Nanobody mutations against Cytophagales BamD

The target was the outer membrane protein assembly factor BamD from Cytophagales.

Target sequence, possibly a single domain: MMALFISSCSNFKKIEKNEDWRVKYEAALNYYNKKDYYRAAILFEQIRPIVRGLPEGEKVEFYLAYCQYNERTYLLASNQFRVL

Starting nanobody, numbered sequentially like the target: QVQLVESGGGVVQPGRSLRLSCAASGSTSRIQRMGWYRQAPGKQRELVASIRIRSGSTNYADSVKGRFTISRDNSKNTMYLQMNSLKPEDTAVYYCYALALSDPDEPPPPLDDYWGQGTQVTVSS

Backbone model:
């Protein structure tokens, strides 16, 4: 338990520094599926310009929009955004 | 499952026009985005144009802006790509693409993508 919290933060920062967008994409999906929309959005934003025009680009745009909608809804009491 | 069938490809001279069609069938109510990709020999498949189904907002590759137009008809089961002022550089296999929810009730929603078989567009004198 005690090492998991610290390790999670360290692992995320290692992923952020990784030059391989594919590693970031898989990590972002893992965070997305675990409902960690904050970390997922950070990684999807980083790879977004790299995958623009690739088949993965449309998926990233959708995933990112979903993450941002959920983060915005969480932070705002009343939210009428219809980004999805 | 979603099935996509393209049509409208062919051989044309530079400066001419073509209109591609993509008929979608199956679980089409789950489709969130549709688009056209193309792949020239020896090159990576690249986005040409995409459209968000609910909002209708569109996105284009810089190389086709002002010449190509993506649209859907009111039935929402057919997507089009109007290709004007065609250039030899537009020669490629064009693929219809759809991005759909695998399970709309599962948060967060998982996605599936679907591809057509491709239709050849050749721009040559």
């Amino acid at each position: 338990m005690m090492a998991l919290f610290i390790s999670s933060c360290s692992n995320f920062k290692k992923i952020e520094k990784n030059e391989d967008w594919r590693v970031k994409y898989e990590a972002a999906l893992n965070y997305y599926n675990k409902k960690d929309y904050y970390r997922a959005a950070i990684l999807f934003e980083q790879i977004r310009p790299i995958v623009r025009g690739l088949p993965e680009g449309e998926k990233v745009e959708f995933y990112l929009a979903y993450c941002q909608y959920n983060e915005r809804t969480y932070l705002l009491a009343s939210n009428q955004f219809r980004v999805l | 499952q979603v099935q996509l069938v393209e049509s409208g490809g062919g051989v044309v001279q530079p400066g001419r026009s073509l209109r591609l069609s993509c008929a979608a069938s199956g679980s089409t109510s789950r489709i969130q985005r549709m688009g056209w990709y193309r792949q020239a020999p020896g090159k990576q498949r690249e986005l040409v144009a995409s459209i968000r189904i609910r909002s209708g907002s569109t996105n284009y590759a810089d190389s086709v802006k002002g010449r190509f137009t993506i649209s859907r008809d009111n039935s929402k089961n057919t997507m089009y790509l109007q290709m004007n002022s065609l250039k030899p550089e537009d020669t490629a296999v064009y693929y219809c693409y759809a991005l759909a929810l695998s399970d709309p009730d599962e948060p967060p929603p998982p996605l599936d993508d679907y591809w057509g078989q491709g239709t050849q567009v050749t721009v040559s004198s």

Nothing here was measured experimentally; all structures and binding effects were computational predictions.

1. The Pro108Gly variant, built from the starting design, was predicted to be a far weaker binder. Pro108, in the binder's CDR3, had nestled against the target's Tyr32, Asn33, Lys35, Tyr37 and Tyr66, and with glycine there the complex could not be modelled reliably. Glycine removes both the packing surface and the backbone restraint of the proline ring, and either loss could have hurt. The starting design remained the incumbent.

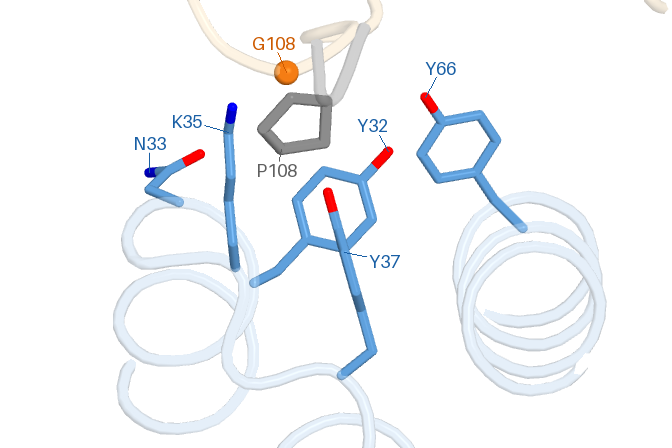
Pro108Gly beside target Tyr32, Asn33, Lys35, Tyr37 and Tyr66, with the old side chain gray, the new one orange and target residues blue. Dashes in these pictures mark polar contacts in a single prediction; the description keeps to bonds found in a majority of the models.

2. Judged against the incumbent, Pro107Asp conferred improved predicted binding. This CDR3 proline had only grazed the target's Lys35 and Tyr66, whereas aspartate formed a salt bridge with the lysine and a hydrogen bond with the tyrosine. A carboxylate complements both a positive charge and a hydroxyl donor, which probably explained the gain. This variant became the incumbent.

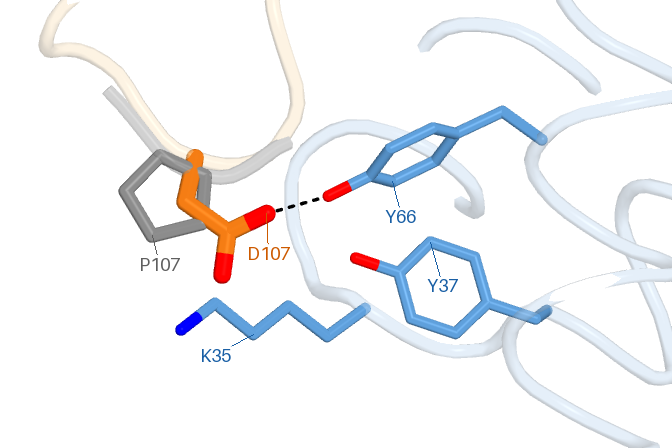
Pro107Asp with target Lys35, Tyr37 and Tyr66.

3. The calculations indicated that Asp113Glu was roughly neutral toward complex formation. Either acid at this CDR3 position lay against the target's Lys59 and formed a salt bridge with it. The flexible lysine presumably accommodated the extra methylene at little cost or benefit, and Asp113 stayed.

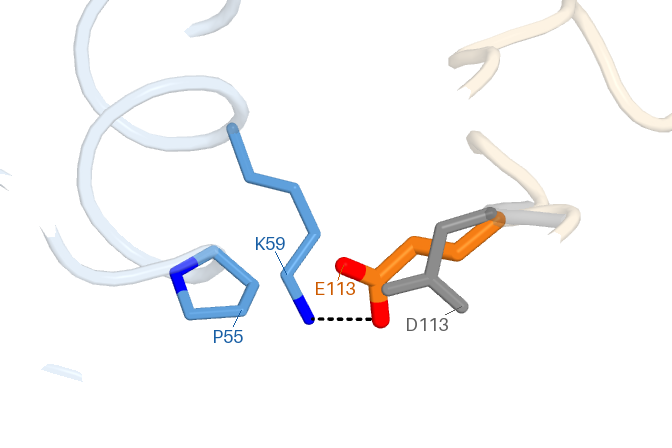
Asp113Glu with target Pro55 and Lys59.

4. After Asp107Trp/Pro109Arg, predicted affinity was sharply reduced. No dependable binding arrangement emerged. Tryptophan gave up the binder's salt bridge to target Lys35, while arginine replaced a CDR3 proline that had rested on target Phe62 and Tyr66 and made a backbone hydrogen bond to target Tyr32. Lost charge pairing, added bulk or a looser loop could each have been responsible, and both mutations were dropped.

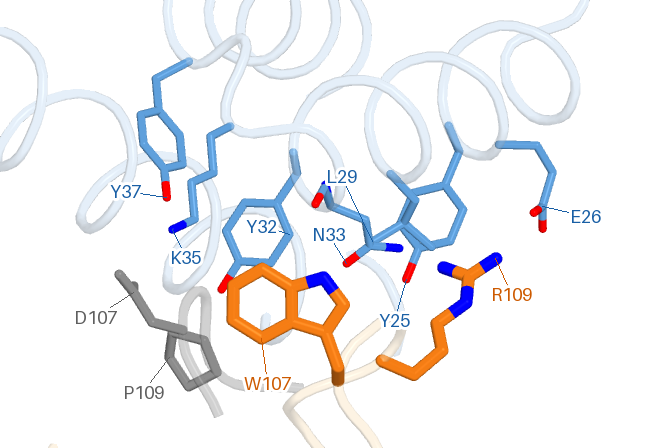
Asp107Trp/Pro109Arg laid onto the earlier design's pose, with target residues including Tyr32, Asn33, Lys35 and Tyr37.

5. For Leu99Tyr/Leu101Val, the computed verdict was a severely impaired binder. In the incumbent's CDR3, Leu99 lay against the target's Glu58 and Lys59, and Leu101 only brushed target Phe62. The variant could not be placed on the target with confidence. Tyrosine may have been too bulky for the space leucine filled, but the valine's share was unknown. Neither was kept.

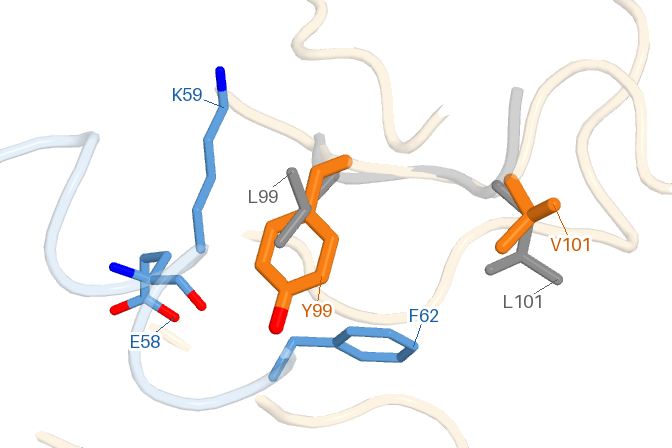
Leu99Tyr/Leu101Val laid onto the earlier design's pose, with target Glu58, Lys59 and Phe62.

6. Bearing Arg33Ala/Tyr97Leu, the binder was predicted to bind much less strongly. Its CDR1 Arg33 had formed a salt bridge with target Glu58 and leaned on target Glu61 and Phe62, while its CDR3 Tyr97 also touched that Glu58. With both side chains shortened, no trustworthy complex was obtained. Removing so much surface around one glutamate may have been too much, although neither mutation could be blamed individually. The incumbent stood.

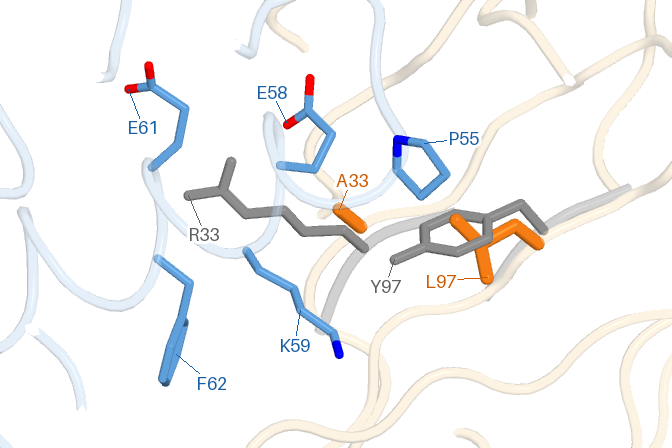
Arg33Ala/Tyr97Leu with target Pro55, Glu58, Lys59, Glu61 and Phe62.

7. The Arg33Leu/Asp107Pro variant was modelled as a weaker binder than the incumbent. Leu33 still touched target Glu58, but without the salt bridge or the contacts with target Glu61 and Phe62, and the binder's Tyr97 shifted from Glu58 to target Pro55. Restoring proline at 107 sacrificed the bonds to target Lys35 and Tyr66. Since that undid the gain of variant 2, it could have explained the decline without any cost from Leu33. The pair was discarded.

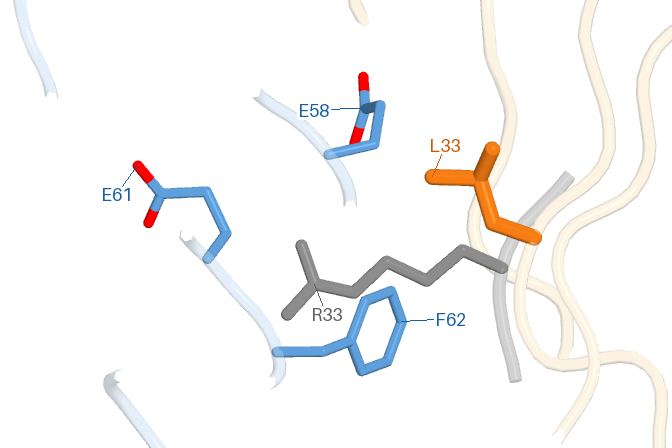
Arg33Leu with target Glu58, Glu61 and Phe62.

8. Compared with the incumbent, Glu106Ala/Pro110Leu improved predicted binding. Neither original CDR3 residue had made lasting contact with the target, and Ala106 made none either. Leu110, however, packed against the target's Tyr32 and Tyr63, aromatic surfaces well suited to a hydrophobic side chain. The binder's Arg33 also gained a hydrogen bond to the backbone of target Glu58, and its Tyr97 gained packing and a hydrogen bond to the backbone at target Pro55. The contacts pointed toward leucine, but the mutations were not tested separately. Both joined Asp107 in the new incumbent.

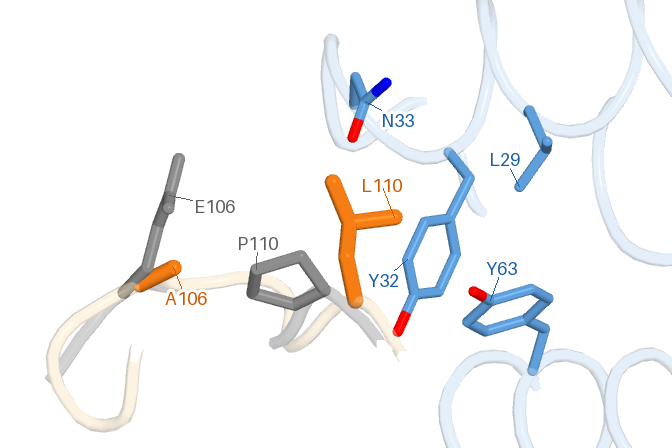
Glu106Ala/Pro110Leu with target Leu29, Tyr32, Asn33 and Tyr63.

9. According to the calculations, Pro108Met strongly disfavored complex formation. Methionine touched the same target residues as proline had, and the only contact lost was the hydrogen bond from the binder's Asp107 to target Tyr66. That hardly explained so large a drop. Together with the glycine result, it suggested that proline's compact shape or rigid backbone mattered more than simply filling the site. Pro108 was retained.

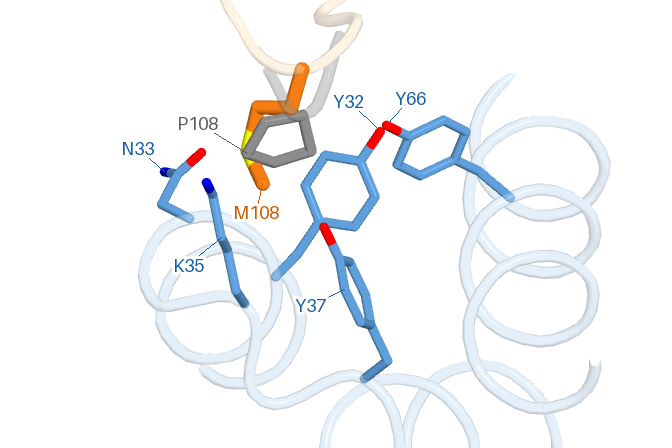
Pro108Met with target Tyr32, Asn33, Lys35, Tyr37 and Tyr66.

10. Predicted affinity after Arg33Leu/Asp105Asn was essentially unchanged. Position 105 in CDR3 made no persistent target contact with either residue. Leu33 touched only target Glu58, giving up arginine's salt bridge, hydrogen bond and wider packing, and the binder's Tyr97 lost its hydrogen bond to target Pro55 and its contact with Glu58. These interactions were apparently worth less than they looked, perhaps because charged groups pay to shed water on binding. The incumbent was kept.

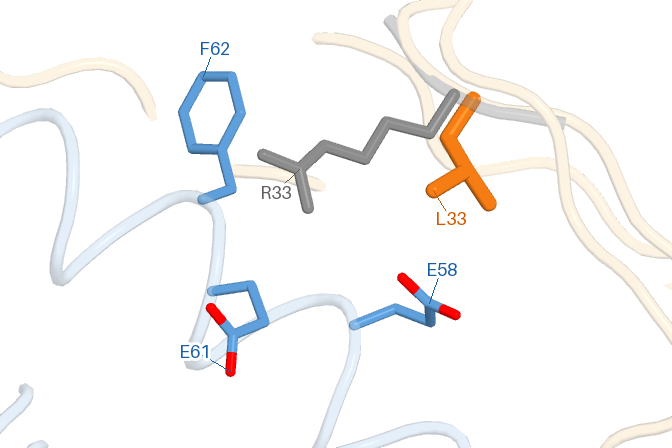
Arg33Leu with target Glu58, Glu61 and Phe62.

11. Arg30Ser/Arg33Leu was computed to be a roughly equivalent binder. Position 30 in CDR1 had no stable hold on the target before or after. The binder lost the same contacts at 33 and 97 as in variant 10, while its Leu111 picked up contact with target Lys59. A second tie with a different partner mutation strengthened the inference that Arg33 was replaceable in this background. Neither mutation was carried forward.

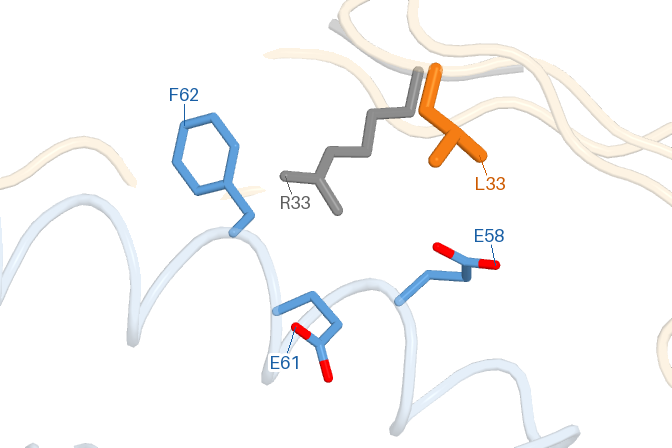
Arg33Leu with target Glu58, Glu61 and Phe62.

12. With Tyr97Trp/Leu99Phe, the binder was expected to bind far less strongly. Trp97 still touched target Glu58 but lost tyrosine's packing and hydrogen bond at target Pro55, while Phe99 kept leucine's contacts with target Glu58 and Lys59. The binder's Gln32 and Arg33 came away from target Phe62, and Arg33 lost its hydrogen bond to the Glu58 backbone. The enlarged side chains may together have pushed CDR1 off the target helix. The incumbent stayed.

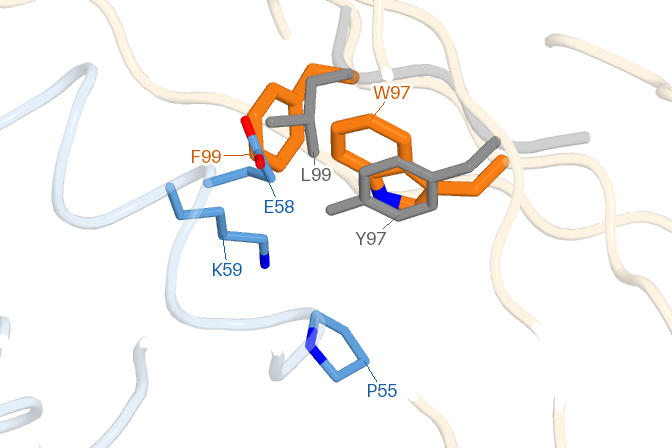
Tyr97Trp/Leu99Phe with target Pro55, Glu58 and Lys59.

13. Pro108Gly, this time built on the incumbent carrying Ala106, Asp107 and Leu110, gave a far weaker predicted binder. Glycine merely skimmed target Asn33. The interface rearranged, with the binder's Leu99 reaching target Phe62 and its Leu110 gaining a backbone hydrogen bond to target Tyr63 and contact with target Tyr66. Meanwhile, the binder's Arg33, framework Tyr37 and Tyr97 lost their hydrogen bonds to the target backbone. Pro108 seemed to help position the whole binder, and it was kept.

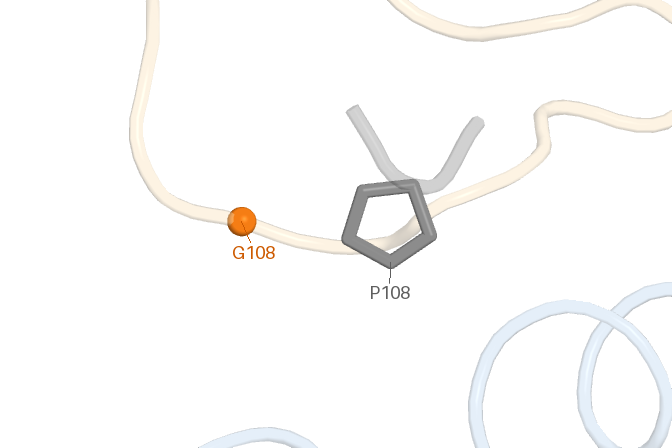
Pro108Gly with the old binder laid onto the new pose and no target residue near enough to be drawn.

14. Relative to the incumbent, Leu110Phe diminished predicted binding. Where leucine had packed against target Tyr32 and Tyr63, phenylalanine made only glancing contact with Tyr63. The binder's Asp107 also lost its hydrogen bond to target Tyr66, and its Leu111 lost packing with Tyr63. The larger, flat ring probably fitted poorly and disturbed the neighboring loop, so leucine stayed.

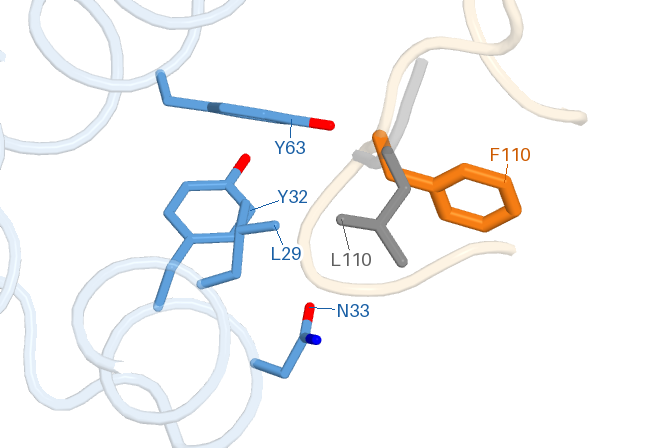
Leu110Phe with target Leu29, Tyr32, Asn33 and Tyr63.

15. The calculations showed Leu99Asp/Pro109Leu to be highly unfavorable for complex formation. No credible bound structure was found. Aspartate would have put a negative charge beside target Glu58, though Lys59 was also close, and leucine removed the rigid ring that had lain on target Phe62 and Tyr66. Either could have caused the loss, and both were rejected.

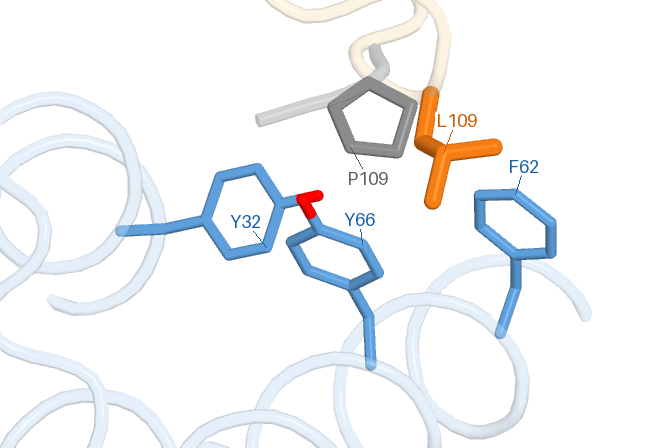
Pro109Leu with target Tyr32, Phe62 and Tyr66.

16. Following Ser102Pro/Asp107Pro, computed affinity was greatly reduced. Pro107 again forfeited the bonds to target Lys35 and Tyr66, and Pro102, replacing a CDR3 serine with no steady contact, only grazed target Phe62. The binder's Gln32 and Arg33 left Phe62, and Arg33 exchanged its hydrogen bond to target Glu58's backbone for packing on that residue; the binder's Leu111 reached target Lys59. Pro102 may have distorted the loop on top of the known cost at 107. Neither mutation was kept.

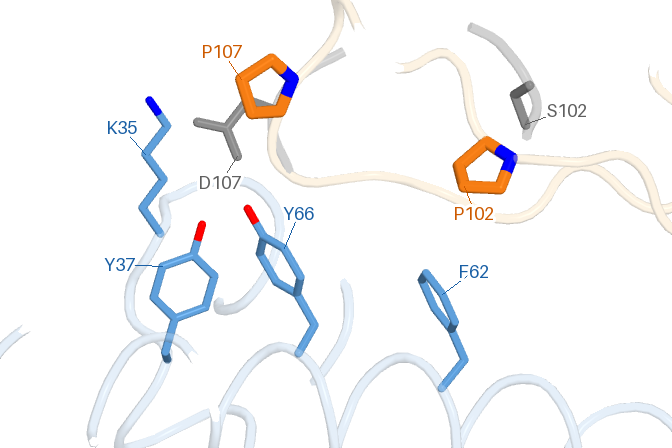
Ser102Pro/Asp107Pro with target Lys35, Tyr37, Phe62 and Tyr66.

The best design overall was variant 8, carrying Glu106Ala/Pro107Asp/Pro110Leu. It was predicted to bind far better than the starting design, with moderate confidence in the modelled interface.

Final sequence: QVQLVESGGGVVQPGRSLRLSCAASGSTSRIQRMGWYRQAPGKQRELVASIRIRSGSTNYADSVKGRFTISRDNSKNTMYLQMNSLKPEDTAVYYCYALALSDPDADPPLLDDYWGQGTQVTVSS

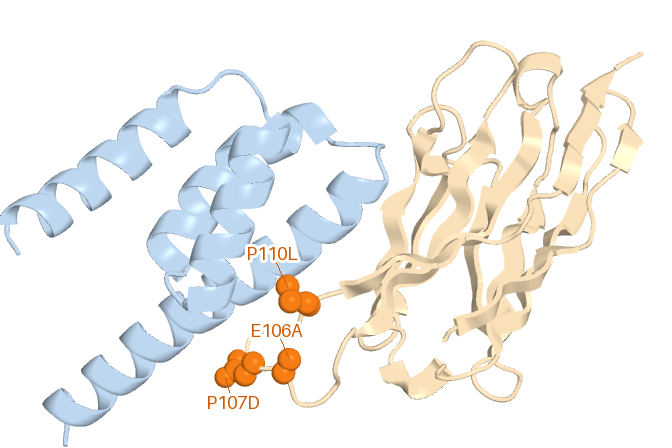
The whole final complex, with the target pale blue, the binder pale orange and side chains that differ from the start as orange spheres.

For this target, the predictions favored a CDR3 shaped to the aromatic surface of target Tyr32, Tyr37, Phe62, Tyr63 and Tyr66. On the binder, that meant proline at 108, aspartate at 107 to meet target Lys35 and Tyr66, and leucine rather than phenylalanine at 110. Either acid at 113 served target Lys59, and leucine could apparently stand in for Arg33. The predictions also favored keeping Tyr97, Leu99 and Pro109, although these were changed only in pairs. The binder's Leu111 and framework Tyr37, Leu47 and Trp115 made contacts but were never varied. The changes to avoid were glycine or methionine at 108, proline at 107 and, more tentatively, larger aromatics at 97 and 99 or a charge at 99.